Q: How does a binder grip a row of strands where polar side chains mingle with a few hydrophobic ones? That is the problem posed by this site on the OsmC family peroxiredoxin from Mycetocola reblochoni.

The target is: MPVTSEATARWSGTLTGGDGEVALASTPGLTLPVTWASRSEGTGQTSTPEELLGAAHAACFSMAFAKVLGDEGTPPETIQATAAVTFSQGTGITGSHLLVSATVPGLTSERFAELAEQAKQNCPVSVALAGVTVTLEASLA

The starting nanobody is: QVQLVESGGGLVQAGGSLRLSCAASGFDFRLYSMAWYRQAPGKEREWVAAISAVFGTTKYADSVKGRFTISRDNAKNTVYLQMNSLKPEDTAVYYCYVNAFEEYWGQGTQVTVSA

This is the structural model for those sequences.
């Protein structure tokens, strides 16, 4: 049975003079402000569609990596992932770079790198981003 | 545990320069954006500058743009704030900040700019 998750955005005003909010159906009371200035010029006070996509990518990668590490018999103690999603006005979303640190007892650095790459390839958000450059830098802590 | 320790503050004449450092520990520094805030006496703490984790992209408050430069050294787990052309209104306690699923602040370092 498929699972559907919902998010809602509300925008007021013009693109450059207005602002918006994003809400997640599962998380009552949480709203995330968004503005065009943050998206296009990088002002530091609101979220962006790219930050939200980065959150999704980082979460998805972490789940995929936990599965891959568990299947290897070397489950992780921790996985931390940051996804930097790049927006270029006029072009669109051009990339998502995953920067990852994990504590995995008993795993060699070489095998760690192989499994992290598998997780990147297997992650459903990476698959959904097939038209975008997805890169990975992973460290065994 | 997460620790942020600022240093490099002091007394300087207007037009002078100072370089602040923030040594970070207890978390994987390279994965998180870092920021500087400041608080002048009787005022609210205000954002000054930020630097992103992945590409080192920098942002600045309008009041410091062109005069201050934030940078980071991931090998040393340290973030810096180079402050040039200092003005008396830059007088404040400067705080290092990270959001690593909780907000963490350093103890602060005093910067005093005399006329």
């Amino acid at each position: 049975m498929p699972v559907t998750s919902e998010a809602t955005a509300r925008w007021s005003g013009t693109l450059t003079g207005g602002d918006g909010e994003v809400a997640l159906a599962s998380t009552p009371g949480l709203t995330l402000p968004v503005t065009w200035a943050s998206r296009s010029e990088g002002t530091g006070q609101t979220s962006t569609p790219e930050e939200l996509l980065g959150a999704a990518h980082a979460a998805c990668f972490s789940m995929a990596f936990a599965k891959v590490l568990g299947d290897e018999g070397t489950p992780p103690e921790t996985i931390q992932a940051t996804a930097a999603v790049t927006f270029s006005q006029g072009t669109g979303i051009t990339g998502s770079h995953l920067l990852v640190s994990a504590t995995v007892p008993g795993l060699t650095s070489e095998r760690f790198a192989e499994l992290a790459e598998q997780a990147k390839q297997n992650c459903p958000v990476s698959v959904a981003l097939a038209g975008v450059t997805v890169t990975l830098e992973a460290s065994l802590a | 545990q997460v620790q942020l320790v600022e240093s490099g503050g002091g007394l300087v004449q207007a037009g002078g320069s100072l370089r602040l450092s923030c040594a970070a520990s207890g978390f994987d520094f390279r994965l998180y954006s870092m920021a500087w805030y400041r608080q002048a006496p009787g005022k609210e703490r205000e954002w000054v500058a930020a630097i992103s984790a992945v590409f080192g992209t920098t942002k600045y408050a309008d009041s410091v743009k062109g005069r201050f430069t934030i940078s980071r050294d991931n090998a040393k787990n340290t973030v810096y704030l180079q402050m040039n052309s200092l003005k008396p209104e830059d007088t404040a306690v400067y705080y290092c900040y990270v959001n690593a699923f909780e907000e963490y602040w350093g103890q602060g370092t005093q910067v005093t700019v005399s006329a």

A: In general, it must cover hydrophobic surface while finding partners for the polar groups it buries. All structures and outcomes here are computed, and none is confirmed by experiment. Numbering is sequential along each chain, not by antibody convention. Swaps are always in the binder, and their contact partners are on the target.

Q: What do R30H, L31F and K59R do in trial 1?

A: In CDR1, Arg30 lies against target Leu99 and hydrogen-bonds to Ser139 and the Val100 backbone. Binder Leu31 contacts Gln80, Leu99 and Ser101, its backbone bonding to Thr82. In CDR2, Lys59 rests on Gly42. The combination is computed to be unfavorable, so the start remains the reference, our running best. His30 only grazes Leu99, while Phe31 and Arg59 retain their predecessors' contacts. Losing arginine's hydrogen bonds may contribute.

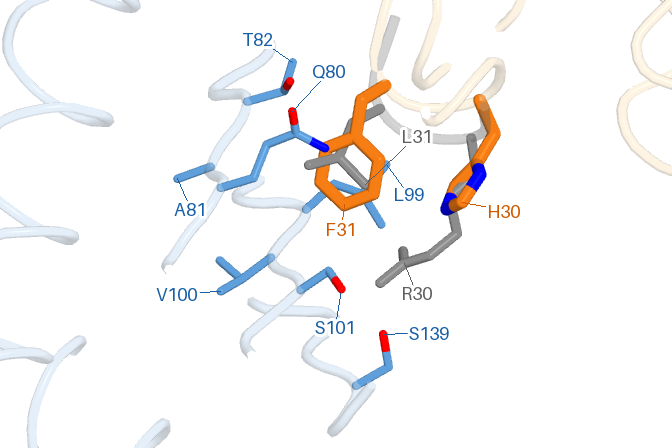
L31F and R30H near target Thr82, Leu99 and Ser139, with old side chains gray, new ones orange and target residues blue. Throughout, dashed lines are the polar contacts of just the one model drawn; a bond that most other predictions lack is treated as absent in the text.

Q: And K59Y alone, in trial 2?

A: Replacing the lysine beside target Gly42 is computed to be strongly unfavorable. No reliable binding arrangement emerges; perhaps tyrosine is too bulky for this loop.

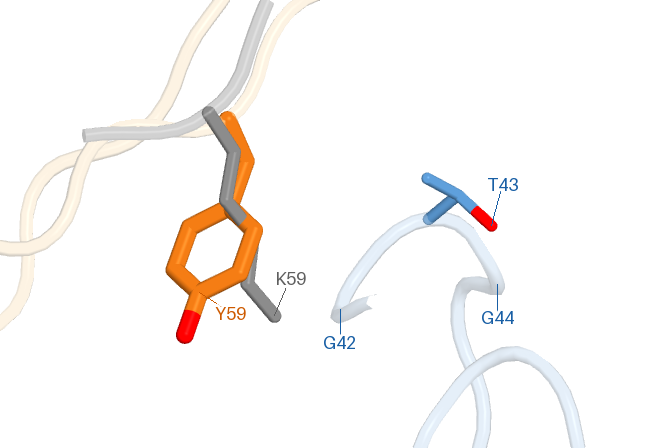
K59Y beside target Gly42, Thr43 and Gly44.

Q: What about F55G in trial 3?

A: Phe55, in CDR2, sits against target Ala84. The swap is computed to be unfavorable. Glycine makes no lasting contact, and binder Val54 loses Ala84 and His97, suggesting that the ring also steadies its neighbor.

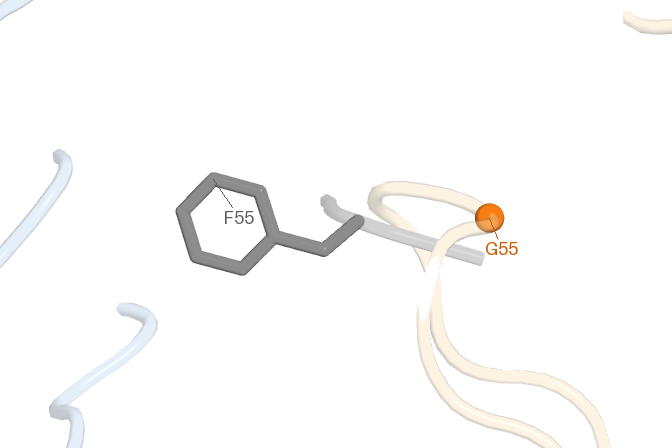
F55G, with the old binder laid onto the new pose.

Q: Trial 4 is L31Y. How does it fare?

A: Leu31 nestles among target Gln80, Leu99 and Ser101. Tyrosine there is computed to be strongly unfavorable, leaving the binder's placement uncertain. Its long, polar-tipped ring may fit these strands poorly.

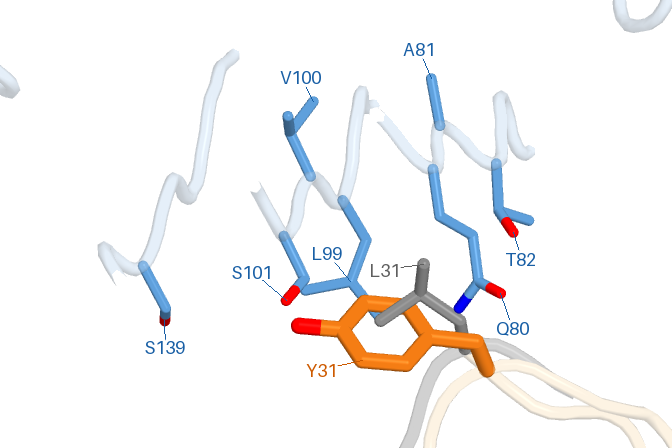
L31Y near target Gln80, Leu99 and Ser101.

Q: And L31I in trial 5?

A: The same leucine, with the same partners, becomes its isomer, and this is computed to be unfavorable. Ile31 keeps those partners, and binder Arg30 even gains a salt bridge to Glu137. The contacts do not explain the result.

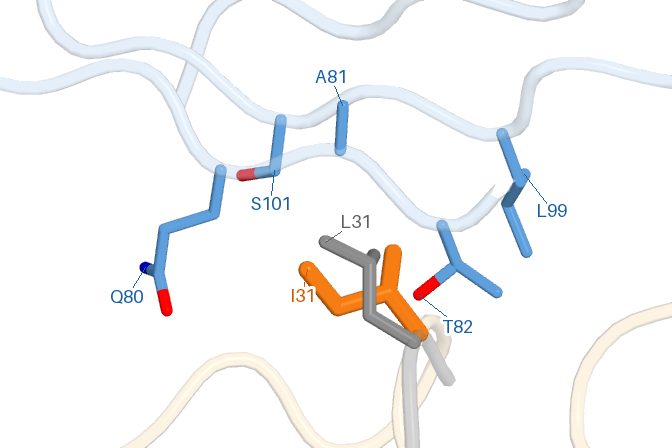
L31I near target Gln80, Thr82 and Leu99.

Q: What happens with D28Y, R30Y and V54S in trial 6?

A: Asp28, in CDR1, hydrogen-bonds to target Ser101, Arg30 bonds to Val100 and Ser139, and Val54 covers Ala84, His97 and Leu99. Together the swaps are computed to be unfavorable. Tyr28 bonds to Thr78 and Thr103, and Tyr30 keeps the Val100 bond, but Ser54 only brushes its partners and binder Phe55 leaves Ala84. The new polar contacts may not repay the lost packing.

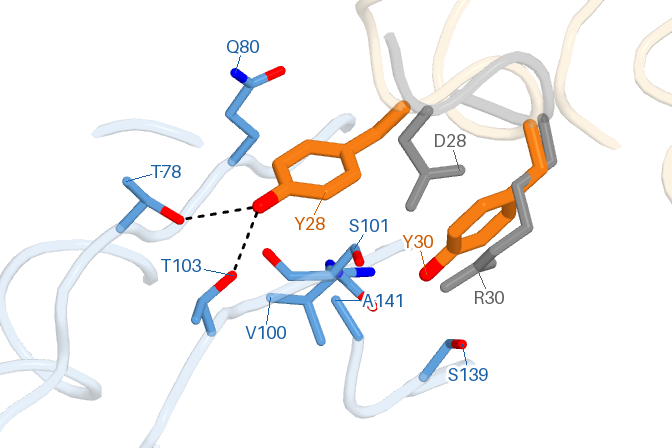
R30Y and D28Y near target Thr78, Val100 and Thr103.

Q: Trial 7 combines R30M, Y32H and V54L. What follows?

A: Arg30 and Val54 start with those same contacts, while Tyr32, in CDR1, hydrogen-bonds to target Gln80. This set is computed to be strongly unfavorable and gives no dependable pose. Methionine cannot reproduce arginine's hydrogen bonds, but no single swap can be blamed.

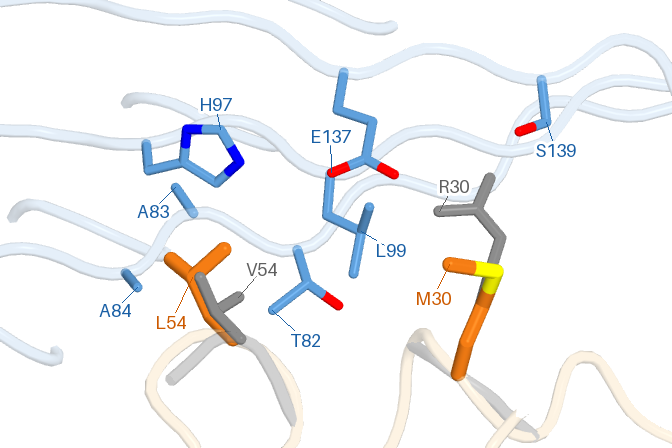
V54L and R30M laid onto the earlier pose, near target Ala84, Leu99 and Ser139.

Q: And R30T, L31W and K59R in trial 8?

A: Arg30 and Leu31 share target Leu99, and Lys59 meets Gly42. The result is computed to be strongly unfavorable. With no trustworthy pose, crowding by tryptophan is only a guess.

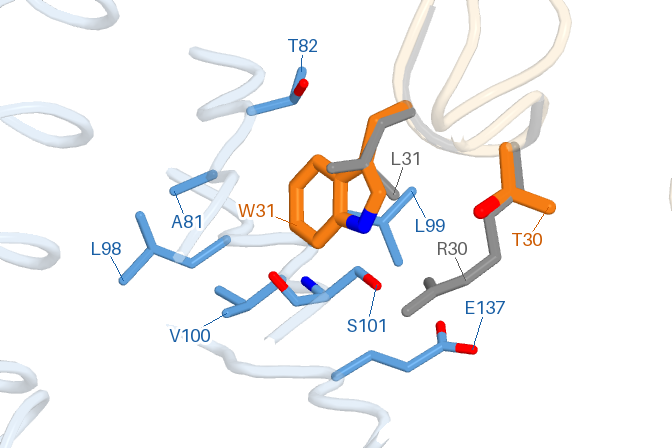
L31W and R30T laid onto the earlier pose, near target Thr82, Leu99 and Ser101.

Q: What do D28I, F55Y and K59H do in trial 9?

A: Asp28 bonds to target Ser101, Phe55 touches Ala84, and Lys59 touches Gly42. The trio is computed to be favorable and becomes the reference. Ile28 leans on Ser101, which binder Leu31 releases. Tyr55 reaches His97 as well as Ala84, and His59 adds a hydrogen bond to the Gly42 backbone. Wider ring contact and a bond to the loop could both help, though no swap is isolated.

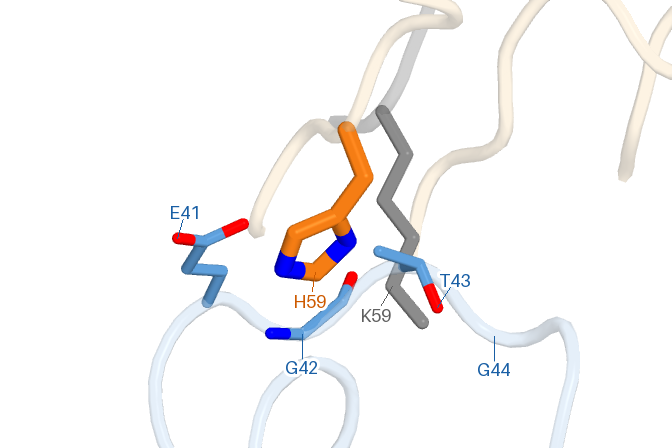
K59H beside target Glu41, Gly42 and Thr43.

Q: How about Y32N in trial 10?

A: Tyr32 hydrogen-bonds to target Gln80. Shortening it to asparagine is computed to be unfavorable. Asn32 scarcely reaches Gln80, so polarity without length is probably insufficient.

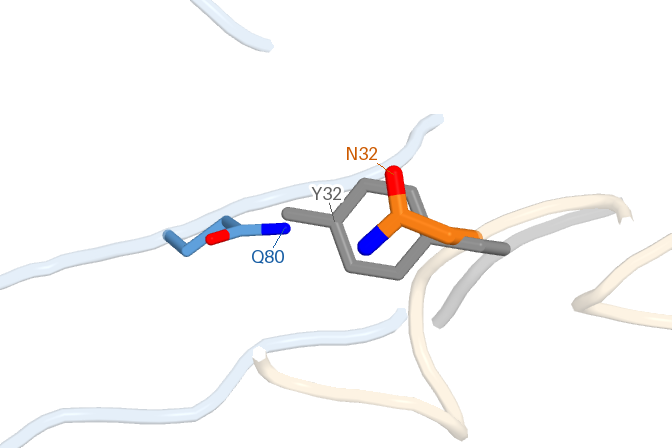
Y32N beside target Gln80.

Q: Trial 11 applies L31Y to this reference. What happens?

A: Here Leu31 touches target Gln80 and Leu99, its backbone bonded to Thr82. The swap again is computed to be strongly unfavorable, with no reliable pose. The mismatch seems to persist across both backgrounds.

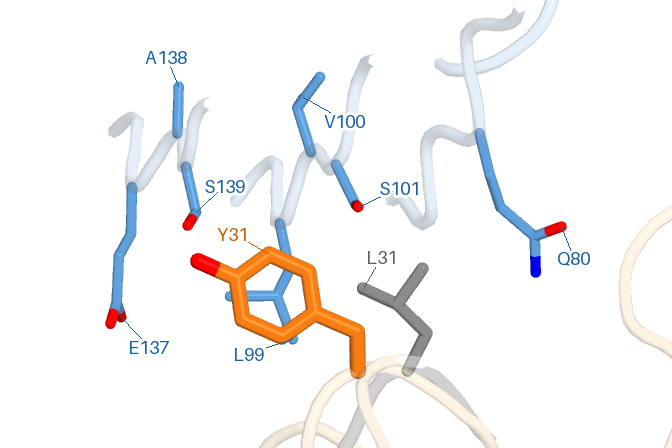
L31Y near target Gln80, Leu99 and Ser101.

Q: And V54A in trial 12?

A: Val54 lies against target Ala84, His97 and Leu99. Trimming it is computed to be favorable, and Ala54 joins the reference. It only skims those residues, Tyr55 loses Ala84, and His59 loses its Gly42 hydrogen bond, but binder framework Tyr37 gains one to Gln45. A smaller side chain may let the nanobody settle differently.

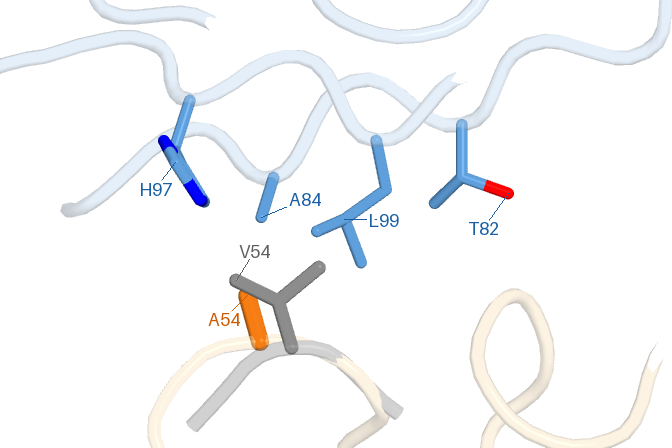
V54A near target Ala84, His97 and Leu99.

Q: What of S52K, E102G and E103R in trial 13?

A: Ser52 in CDR2 and Glu102 and Glu103 in CDR3 have no stable target contact. Their replacement is computed to be favorable, and all three swaps carry forward. The new residues have none either, so contacts offer no explanation. A more positive charge or altered loop flexibility might matter.

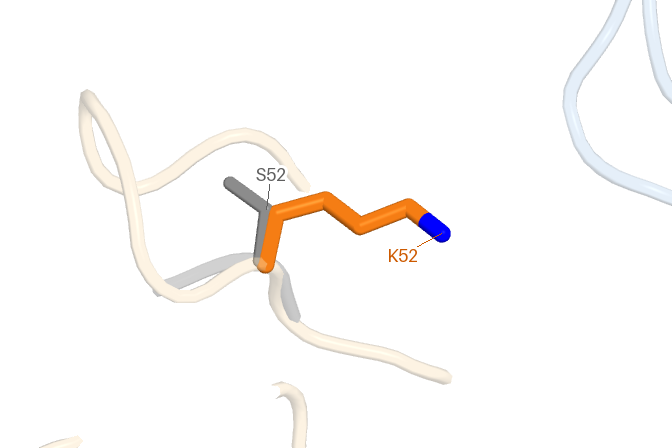
S52K, with no target residue close enough to draw.

Q: Trial 14 brings I28L, L31F and Y32F. How do they fare?

A: Ile28 touches target Ser101, Leu31 contacts Gln80, Leu99 and once more Ser101, and Tyr32 bonds to Gln80. The change is computed to be strongly unfavorable. Leu28 shifts to Gln80, Phe31 trades Gln80 for Val100, and Phe32 touches Gln80 without a hydroxyl to bond with. Binder Arg30 gains Leu99 and a Glu137 salt bridge but loses its Val100 and Ser139 bonds. The disrupted hydrogen bonding is a plausible cause.

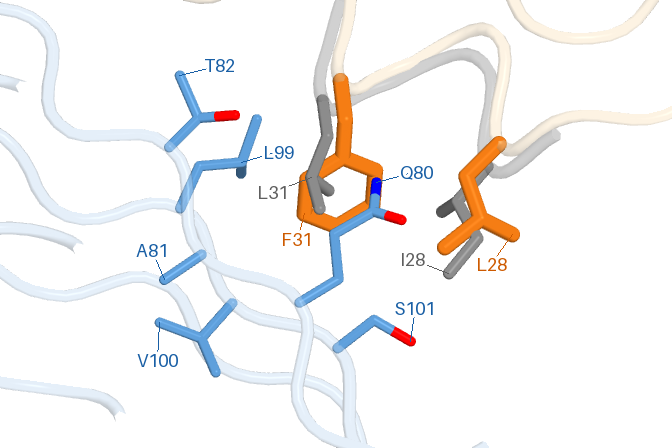
L31F and I28L near target Gln80, Leu99 and Val100.

Q: And R30N, Y55T and H59N in trial 15?

A: Arg30 bonds to target Val100 and Ser139, Tyr55 rests on His97, and His59 touches Gly42 while now bonding to the Glu41 backbone. This combination is computed to be strongly unfavorable. Asn59 preserves the loop contacts, but Asn30 only grazes Leu99 and Thr55 hardly meets Ala84. Those two side chains are probably too short.

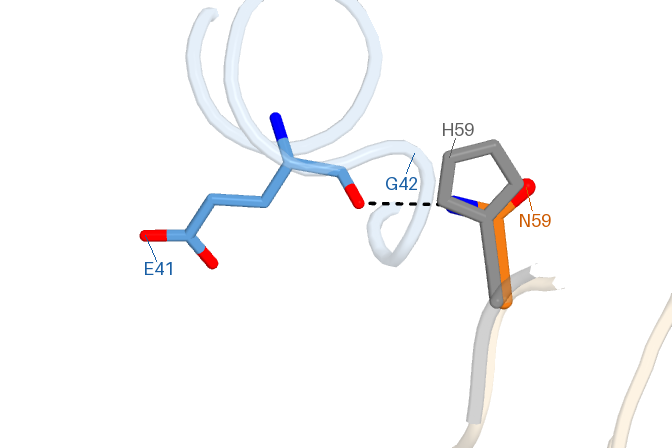
H59N beside target Glu41 and Gly42.

Q: What do L31N, A54N and H59W do in trial 16?

A: Leu31 sits among target Gln80, Leu99 and Ser101, Ala54 skims Ala84, His97 and Leu99, and His59 holds Glu41 and Gly42. The set is computed to be strongly unfavorable. Asn31 hydrogen-bonds along the strands and Asn54 packs more closely, but Trp59 loses the Glu41 bond. In the binder framework, Tyr37 releases Gln45 and Trp47 releases Thr43. The new bonds may not offset burying polar groups and loosening the loop.

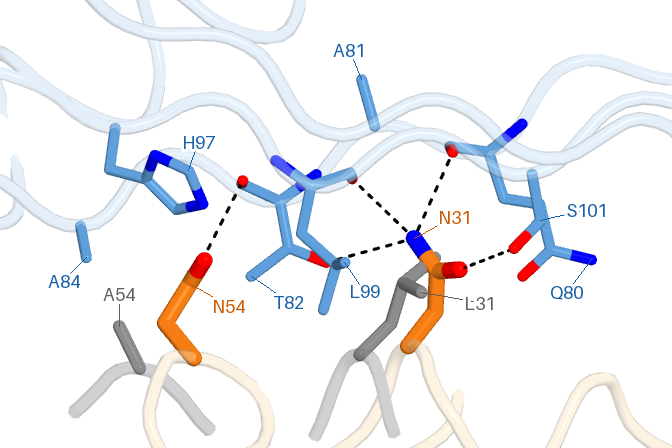
L31N and A54N near target Thr82, Ala84 and Leu99.

Q: Which design is best overall?

A: The trial 13 design, carrying D28I, S52K, V54A, F55Y, K59H, E102G and E103R. It is computed to be far more favorable than the start, with a confidently predicted interface.

Its sequence is: QVQLVESGGGLVQAGGSLRLSCAASGFIFRLYSMAWYRQAPGKEREWVAAIKAAYGTTHYADSVKGRFTISRDNAKNTVYLQMNSLKPEDTAVYYCYVNAFGRYWGQGTQVTVSA

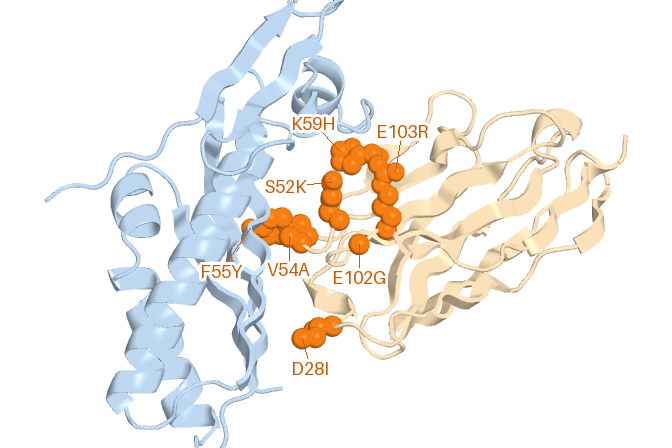
The final complex, with the target pale blue, the binder pale orange and side chains that differ from the start as orange spheres.

Q: What does this target want from a binder?

A: Along the strands, the predictions favor a CDR1 with long, polar Arg30 reaching target Val100 and Ser139, aliphatic Leu31 against Leu99 with its backbone bonded to Thr82, and Tyr32 bonding to Gln80. In CDR2, they favor a small residue at 54 and an aromatic ring at 55, near target His97. Binder His59, Tyr37 and Trp47 engage the target loop from Glu41 to Gln45. Binder Ile28, Tyr55, His59 and the added positive charge have support only from grouped swaps.

The predictions argue against tyrosine or isoleucine at binder position 31, asparagine at 32, glycine at 55 and tyrosine at 59. Every set replacing Arg30 or Leu31 also fares worse, and extra contacts alone do not reliably improve predicted binding.